Client: What surface does this nanobody cover on its target, a DUF192 domain-containing protein from Candidatus Pacearchaeota?

The target sequence is: MVVINHKGKKINIPAKKVSFFSTGLIFRTKNTKNLWFRNLPKGNFSLTSLFVFFPFLVLWLDEKNNVIDTRIAGPFKLSIKTKRIFSSIIEIPLNKRNIKIINFFVGKGNI

The starting nanobody is: QVQLVESGGGLVQPGRSLRLSCAASGYIDDDASMAWYRQAPGKQRELVASIFAGDRTVYADSVKGRFTISRDNGKNTVYLQMNSLKPEDTAVYYCNVGRILYWGQGTQVTVSS

Here is the predicted structure of the unmutated complex.
């Protein structure tokens, strides 16, 4: 579990803690665990979805776990980036297990 | 904190070889993926080669049979052996590890008569 802050609300996200070098979602199915890439160098470097086969929600976090940017990322994208400086990333596969989390970040009435 | 530094580029004649190196200044475990990308002037950045856990490799079709990606025994360095170089291989080459891409300076490879 990781506690994050978005618009003044605390939200608990079940996520597996992974390192900077983790392959993460590569070669997995969409039913895999949510991932928290923590202890990243502070900066604005890109995330890739090459060899990822499903869409996922990206949450960019600052050092206090405030959500500073969000995006639905597609599979097989060379570069997925934010213009903001971030300290960690949460990746949330678009699946039924995650539907409440996804609806919170991208609006109600989503699938 | 981790940094990745590319080296080994240069100006060479067609048909010659170069060996690119990517040195990491932090820990890289055995199951990390590593990759080389390149960007030619006016073109989009493209994947050249990847190496995954168990030394499984993937290559772009344009370099298959000519380029070899590898790691050393220390696992802190990834290499790209580039044989039979062609003018079309002229680009800035970048390395990355895992899913997080850092686009630093890279190393220039120029293949020209």
């Amino acid at each position: 579990m990781v506690v994050i802050n978005h618009k003044g609300k605390k939200i608990n996200i079940p996520a597996k803690k992974v390192s900077f070098f983790s392959t993460g979602l590569i070669f997995r199915t969409k039913n895999t665990k949510n991932l928290w890439f923590r202890n990243l160098p502070k900066g604005n470097f890109s995330l890739t979805s090459l060899f990822v086969f499903f869409p996922f929600l990206v949450l960019w976090l600052d050092e206090k776990n405030n959500v500073i940017d969000t995006r639905i990322a597609g599979p097989f994208k060379l570069s997925i980036k934010t213009k903001r400086i971030f300290s960690s990333i949460i990746e949330i596969p678009l699946n039924k297990r995650n539907i409440k989390i996804i609806n919170f970040f991208v609006g109600k009435g989503n699938i | 904190q981790v940094q990745l530094v590319e080296s080994g580029g240069g100006l060479v004649q067609p048909g010659r070889s170069l060996r690119l190196s990517c040195a990491a200044s932090g820990y890289i475990d055995d199951d990390a993926s590593m990759a080389w990308y390149r960007q030619a002037p006016g073109k989009q950045r493209e994947l050249v080669a990847s190496i995954f856990a168990g030394d499984r490799t993937v290559y772009a079709d344009s370099v298959k049979g000519r380029f070899t990606i590898s790691r050393d025994n220390g696992k802190n360095t990834v290499y790209l052996q580039m044989n039979s170089l062609k003018p079309e291989d002229t680009a800035v080459y970048y390395c990355n590890v895992g899913r997080i891409l850092y686009w630093g300076q890279g190393t220039q490879v120029t293949v020209s008569s």

Consultant: It covers a patch made mostly of loops, rich in phenylalanine and leucine. Every structure and binding outcome here is a model's prediction, not a measurement. Numbering runs sequentially along each chain, not by an antibody scheme. Each trial makes swaps in the parent, meaning the best binder so far.

Client: The binder's S50, in CDR2, grazes target F51. Will S50E let it engage the target more strongly?

Consultant: No, less strongly, the model predicts. The variant has no reliable placement on the target. A charged carboxylate is probably unwelcome beside that oily ring.

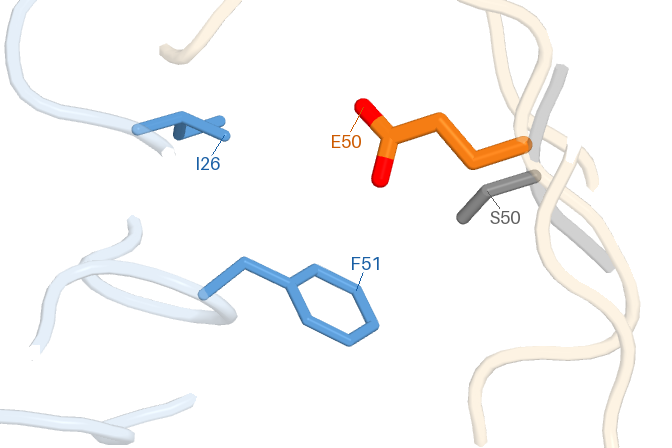
S50E near target I26 and F51, with the old side chain gray, the new one orange and target residues blue. These views use one predicted model apiece and draw its polar contacts as dashes; the description keeps to bonds found in a majority of the models.

Client: In CDR2, R56 rests on target F27. In CDR3, R99 lies against target T23, I26, F37 and L47, hydrogen-bonds to T48's backbone and forms a salt bridge with E91. The binder's L101 pairs backbones with target S46 and touches T48. Up, down or flat: binding after R56F, R99Y and L101T?

Consultant: Down, as computed, with no dependable pose. Losing the salt bridge or leucine's packing could contribute, but the swaps can't be separated.

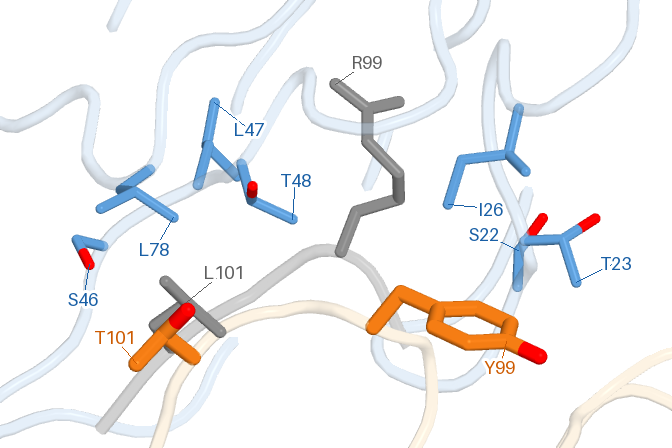
R99Y and L101T among target T23, I26, S46, T48 and L78.

Client: I100, in CDR3, sits against target F20 and F45. Would I100K be worth keeping?

Consultant: No, predicted binding declines, and no clear pose emerges. Lysine likely pays heavily for bringing a charge into a hydrophobic pocket.

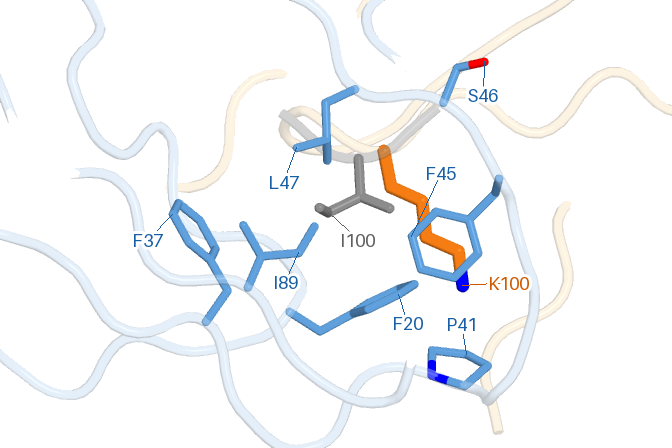
I100K with target F20, F37, F45 and L47.

Client: S33, in CDR1, skims target F21, T23 and I26. With R56 still on target F27 and R99 bridging to E91, does a variant with S33A, R56D and R99Y bind more tightly than the parent?

Consultant: No, less tightly, by prediction. Its position is too uncertain for contacts to explain why.

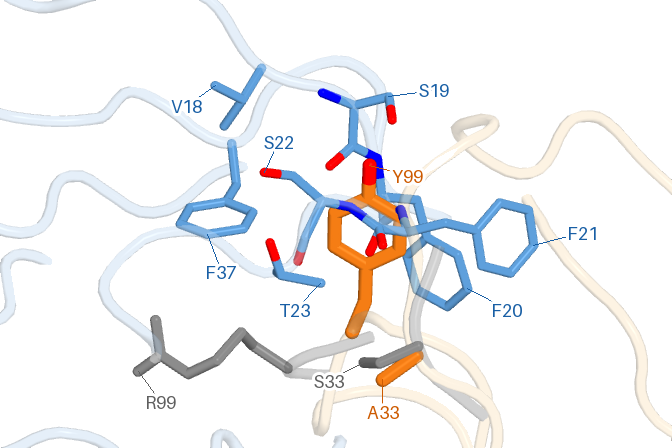
R99Y and S33A laid onto the parent's pose, near target F21, T23 and F37.

Client: CDR1's A32 brushes target F21 and T23, CDR2's V58 meets target F51, and I100 meets target F20 and F45. If built, would A32N, V58N and I100A beat the parent?

Consultant: Probably not; the variant is expected to fall short and has no settled pose. Giving up hydrophobic surface at both 58 and 100 is a plausible cause.

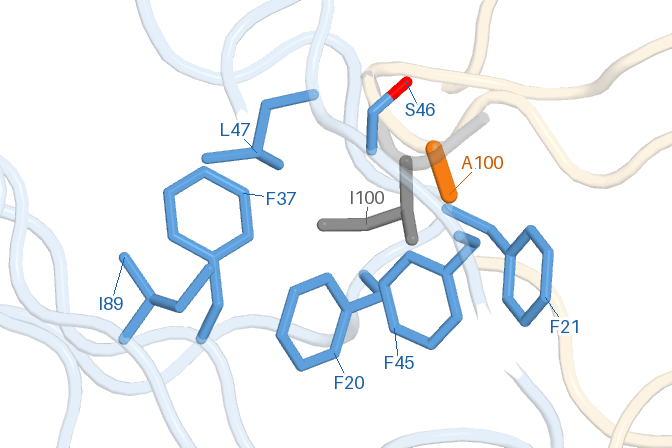
I100A facing target F20, F37, F45 and L47.

Client: CDR1's D29 just reaches target S19, S33 skims the target loop around T23, and I100 touches target F20 and F45. Is combining D29P, S33T and I100F deleterious?

Consultant: No, it is predicted to be highly advantageous, and becomes the parent. F100 reaches target F37, L40, L47 and I89 as well as F20 and F45. T33 hydrogen-bonds to target T23 and leans on I26, while P29 grazes target F21. The binder's D31 also gains a backbone hydrogen bond to T23, though its Y102 eases off target F45. A fuller pocket and a better anchored CDR1 may both help, but no swap earns the credit alone.

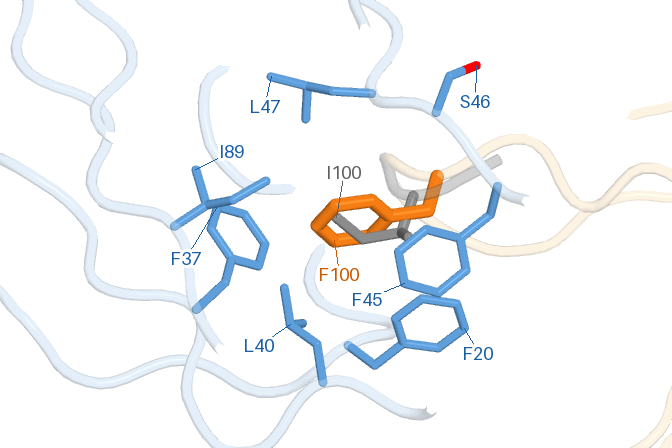
I100F amid target F20, F37, L40, F45, L47 and I89.

Client: With F100 in that pocket around target F37 and I89, will F100Y make the binder engage more strongly?

Consultant: No, far less strongly in the model. Tyrosine touches the same residues, but the binder's D31 and T33 lose their hydrogen bonds to target T23. The added hydroxyl probably suits the oily pocket poorly and may shift the binder.

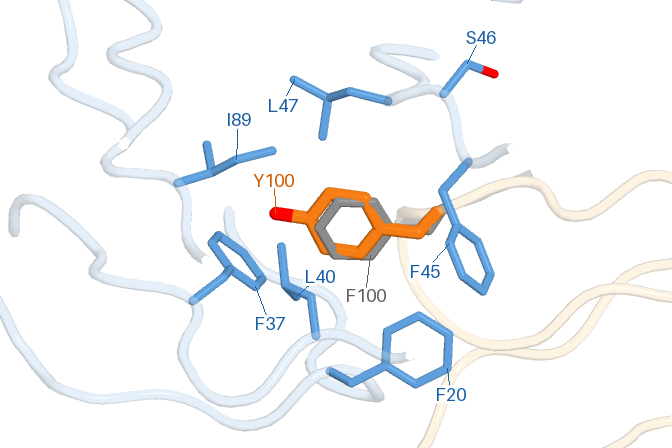
F100Y amid target F20, F37, L40, F45 and I89.

Client: L101 pairs backbones with target S46 and lies on T48 and L78. Is binding up, down or flat after L101F?

Consultant: Down, by prediction. Phenylalanine keeps those contacts, but CDR1's backbone hydrogen bonds to target T23 go, and the binder's L47 leaves target L50. The larger ring may nudge the rest of the interface out of place.

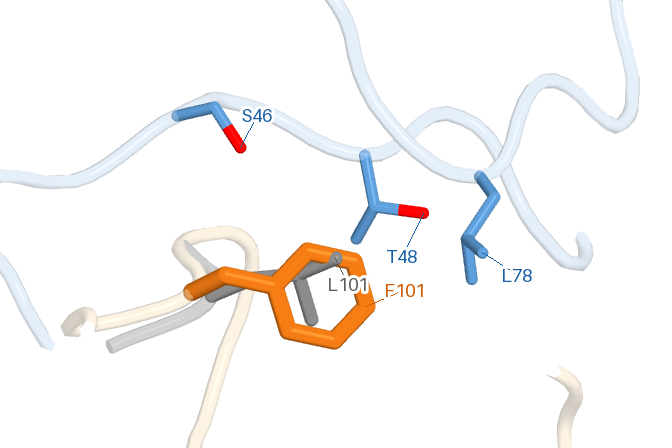
L101F beside target S46, T48 and L78.

Client: R99 still bonds to target T48 and E91. Would R99D be worth adopting?

Consultant: No, computed binding declines sharply, and no trustworthy pose remains. Aspartate is much shorter, and its negative charge likely repels target E91.

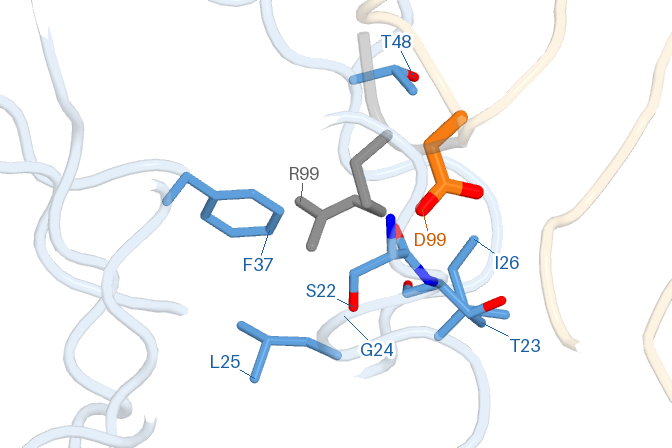
R99D laid onto the parent's pose, near target T23, I26, F37 and T48.

Client: T33 hydrogen-bonds to target T23 and touches I26. Does the T33V variant bind more tightly than the parent?

Consultant: No, it is modelled as binding less tightly. Valine rests against T23 without hydrogen bonds, the binder's D31 loses its bond there too, and its F52 leaves target I26. Since valine is nearly threonine's shape, the hydroxyl appears to be what matters.

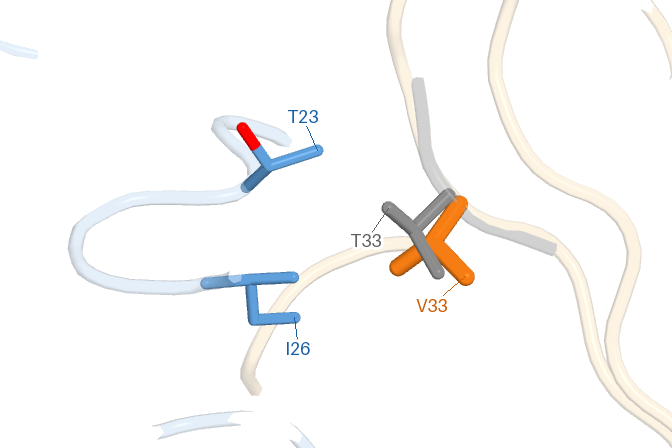
T33V beside target T23 and I26.

Client: In CDR3, V97 lies on target F21, G98 brushes F21 and S22, and Y102 grazes target N44 and F45. Would a variant with V97F, G98T and Y102N beat the parent?

Consultant: Probably not; they are predicted to be about even, so the parent stays. F97 meets target F20 and F21, T98 meets I26, and N102 meets F45. CDR1's backbone bonds to target T23 disappear, perhaps cancelling the added packing.

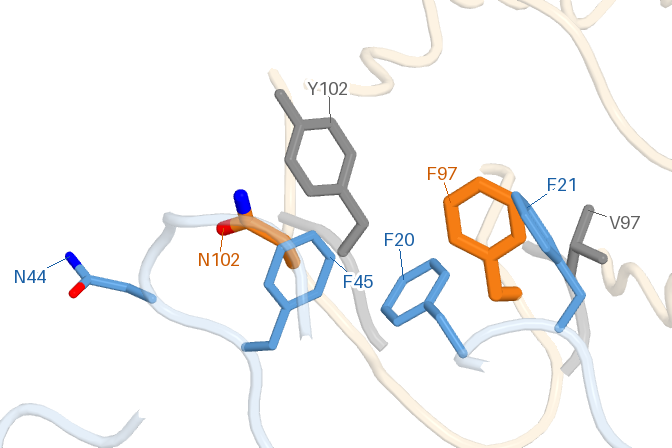
V97F and Y102N with target F20, F21, N44 and F45.

Client: P29 skims target F21, R56 rests on target F27, and F100 fills the pocket. Are P29S, R56L and F100I together deleterious?

Consultant: Yes, severely so in the prediction, with no reliable pose. A looser CDR1 combined with less pocket contact might be responsible, but nothing singles out one swap.

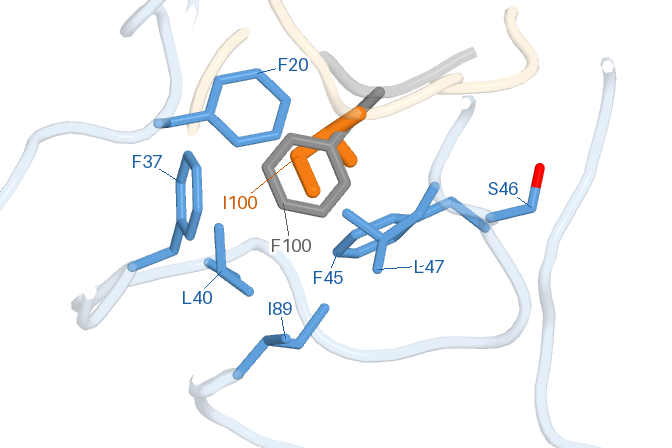
F100I among target F20, F37, L40, F45 and I89.

Client: R56 and F100 have those same contacts, and G98 sits lightly by target F21 and S22. Will R56I, G98E and F100S strengthen engagement?

Consultant: No, it is expected to be much weaker, and the binder's placement is unclear. Small, polar serine probably leaves the pocket unfilled, and glutamate may crowd the space around glycine.

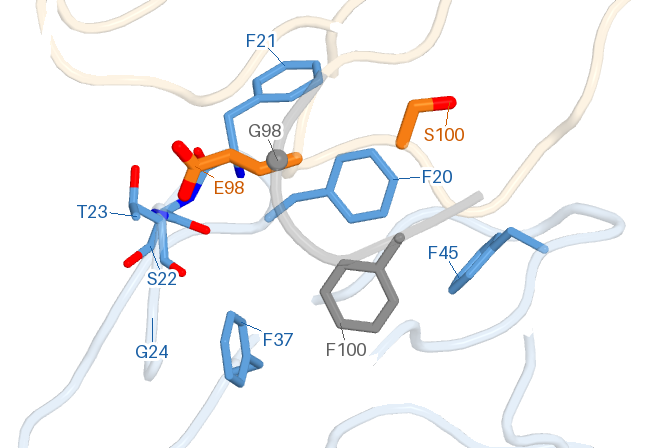
F100S and G98E laid onto the parent's pose, near target F20, F21, S22 and F45.

Client: V58 touches target F51. Up, down or flat after V58F?

Consultant: Up, the model says, so this becomes the parent. F58 still meets F51, and the binder's Y102 settles back onto target F45. An aromatic ring plausibly covers F51 more fully than valine can.

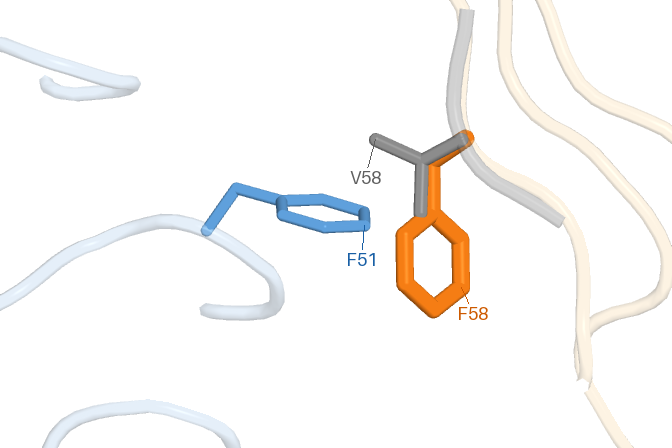
V58F beside target F51.

Client: V97 lies on target F21, R99 bridges to target E91, and L101 runs along target S46, T48 and L78. Would V97I, R99Y and L101I be worth keeping?

Consultant: No, predicted binding falls steeply. Both isoleucines keep the old contacts, and Y99 retains the T48 backbone pairing and hydrogen-bonds to E91. However, the salt bridge and the side-chain bond to target T48's backbone vanish, as do T33's bonds to target T23. Tyrosine may be too rigid here, though the branched isoleucines could share the blame.

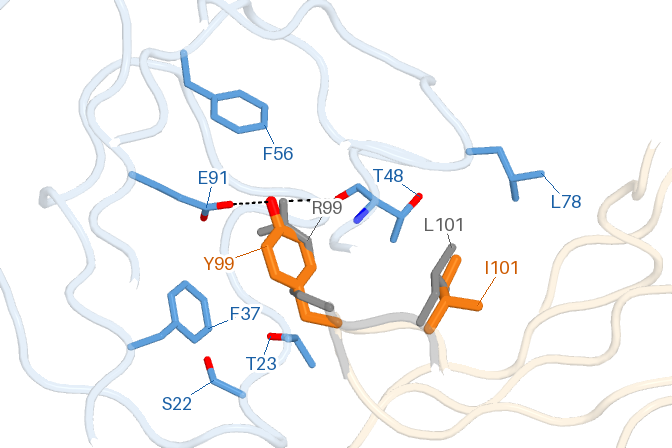
R99Y and L101I with target T23, F37, T48, L78 and E91.

Client: With R56 on target F27, R99 reaching target E91 and F100 in the pocket, do R56F, R99Y and F100I give tighter binding than the parent?

Consultant: No, far looser, as computed. With no credible pose, contacts offer no explanation, although every combination with Y99 so far has lost ground.

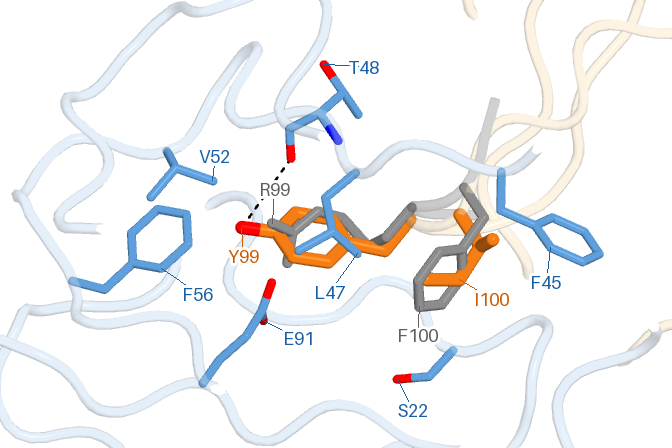
R99Y and F100I near target F45, L47, T48 and E91.

Client: Take R99Q alone, replacing the arginine that bonds to target T48 and E91. Would that beat the parent?

Consultant: Most likely, yes, according to the prediction, and it is carried forward. Q99 keeps the T48 bonds, hydrogen-bonds to E91, pairs backbones with target S22 and bonds to the backbone of target L25. An amide can both donate and accept hydrogen bonds, which suggests that a good polar fit matters more here than positive charge.

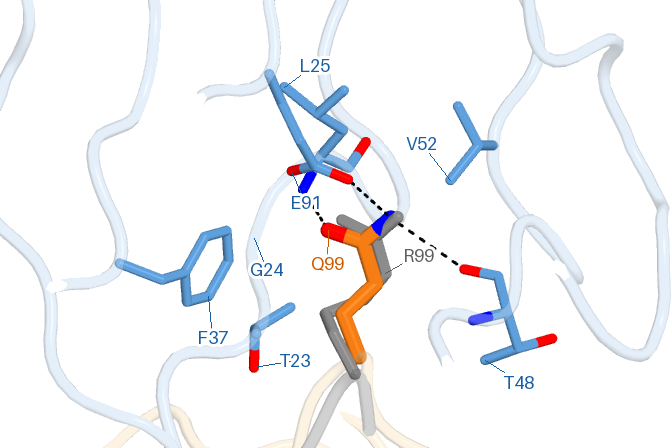
R99Q among target G24, L25, T48 and E91.

Client: S50 grazes target F51, Q99 holds that network, and F100 occupies the pocket. Is the set S50L, Q99M and F100Y deleterious?

Consultant: Yes, strongly deleterious in the model, leaving no dependable pose. Methionine cannot replace the amide's hydrogen bonds, and F100Y already fares badly alone, so both are suspects.

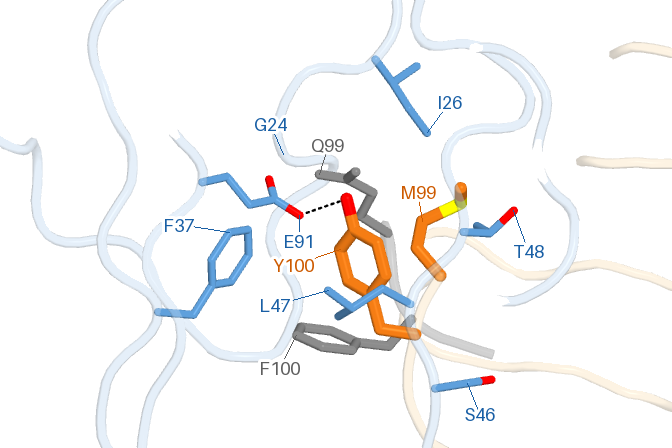
Q99M and F100Y with target I26, F37, L47, T48 and E91.

Client: CDR1's I28 touches target F21, CDR2's D55 has no lasting target contact, and F100 spans the pocket. Will I28V, D55G and F100I let the binder engage more strongly?

Consultant: Yes, more strongly, by prediction, making this the parent. V28 stays on F21, while I100 touches only target F20, F37 and F45. The binder's A24 now meets target F21, and its L101 adds target L47 and S79. The binder may seat differently, or glycine may relax CDR2, but the contacts don't settle it. F100I also appears in losing combinations, so its companions seem to matter.

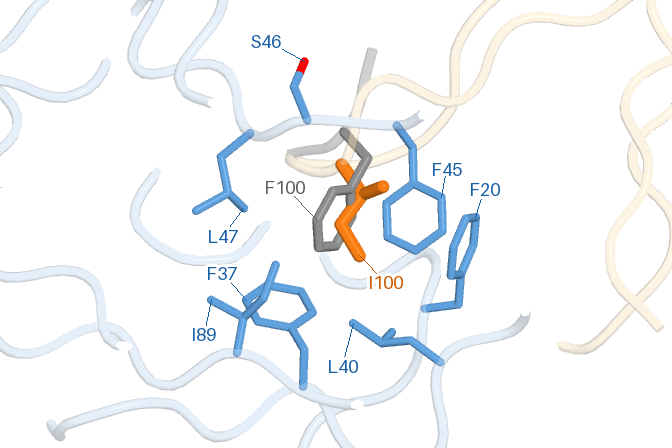
F100I with target F20, F37, F45 and L47.

Client: Which design comes out best overall?

Consultant: That one, predicted to bind far better than the start. It carries I28V, D29P, S33T, D55G, V58F and R99Q, with position 100 back at isoleucine.

Its sequence is: QVQLVESGGGLVQPGRSLRLSCAASGYVPDDATMAWYRQAPGKQRELVASIFAGGRTFYADSVKGRFTISRDNGKNTVYLQMNSLKPEDTAVYYCNVGQILYWGQGTQVTVSS

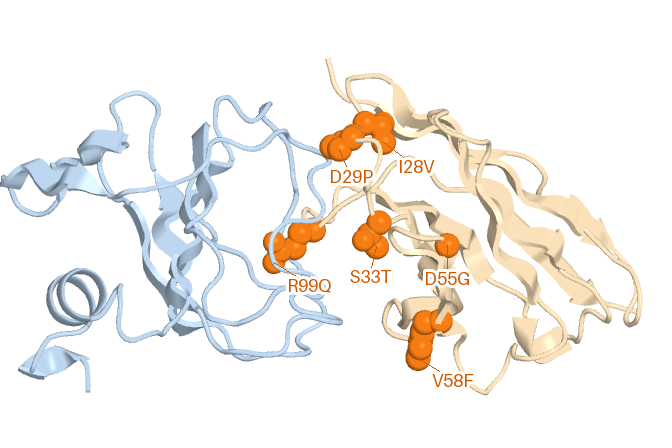
The whole final complex, with the target pale blue, the binder pale orange and side chains that differ from the start as orange spheres.

Client: So what does this target want from a binder?

Consultant: The predictions favor hydrophobic cover around well-placed hydrogen bonds. CDR3 carries the center, with 99 and 101 pairing backbones with target T48 and S46. Glutamine is favored at 99, reaching target E91 and nearby backbone, with a large nonpolar side chain at 100, phenylalanine or isoleucine depending on context, and leucine at 101. Around them, the favored choices are threonine at 33 to bond to target T23, phenylalanine at 58 against target F51, and nonpolar residues at 28 and 97 over target F21.

They disfavor glutamate at 50, aspartate at 99, lysine or tyrosine at 100, valine at 33 and phenylalanine at 101. Tyrosine at 99 also looks unpromising, though it appears only in combinations. Added bulk does not seem to pay when it costs CDR1 its hydrogen bonds to target T23.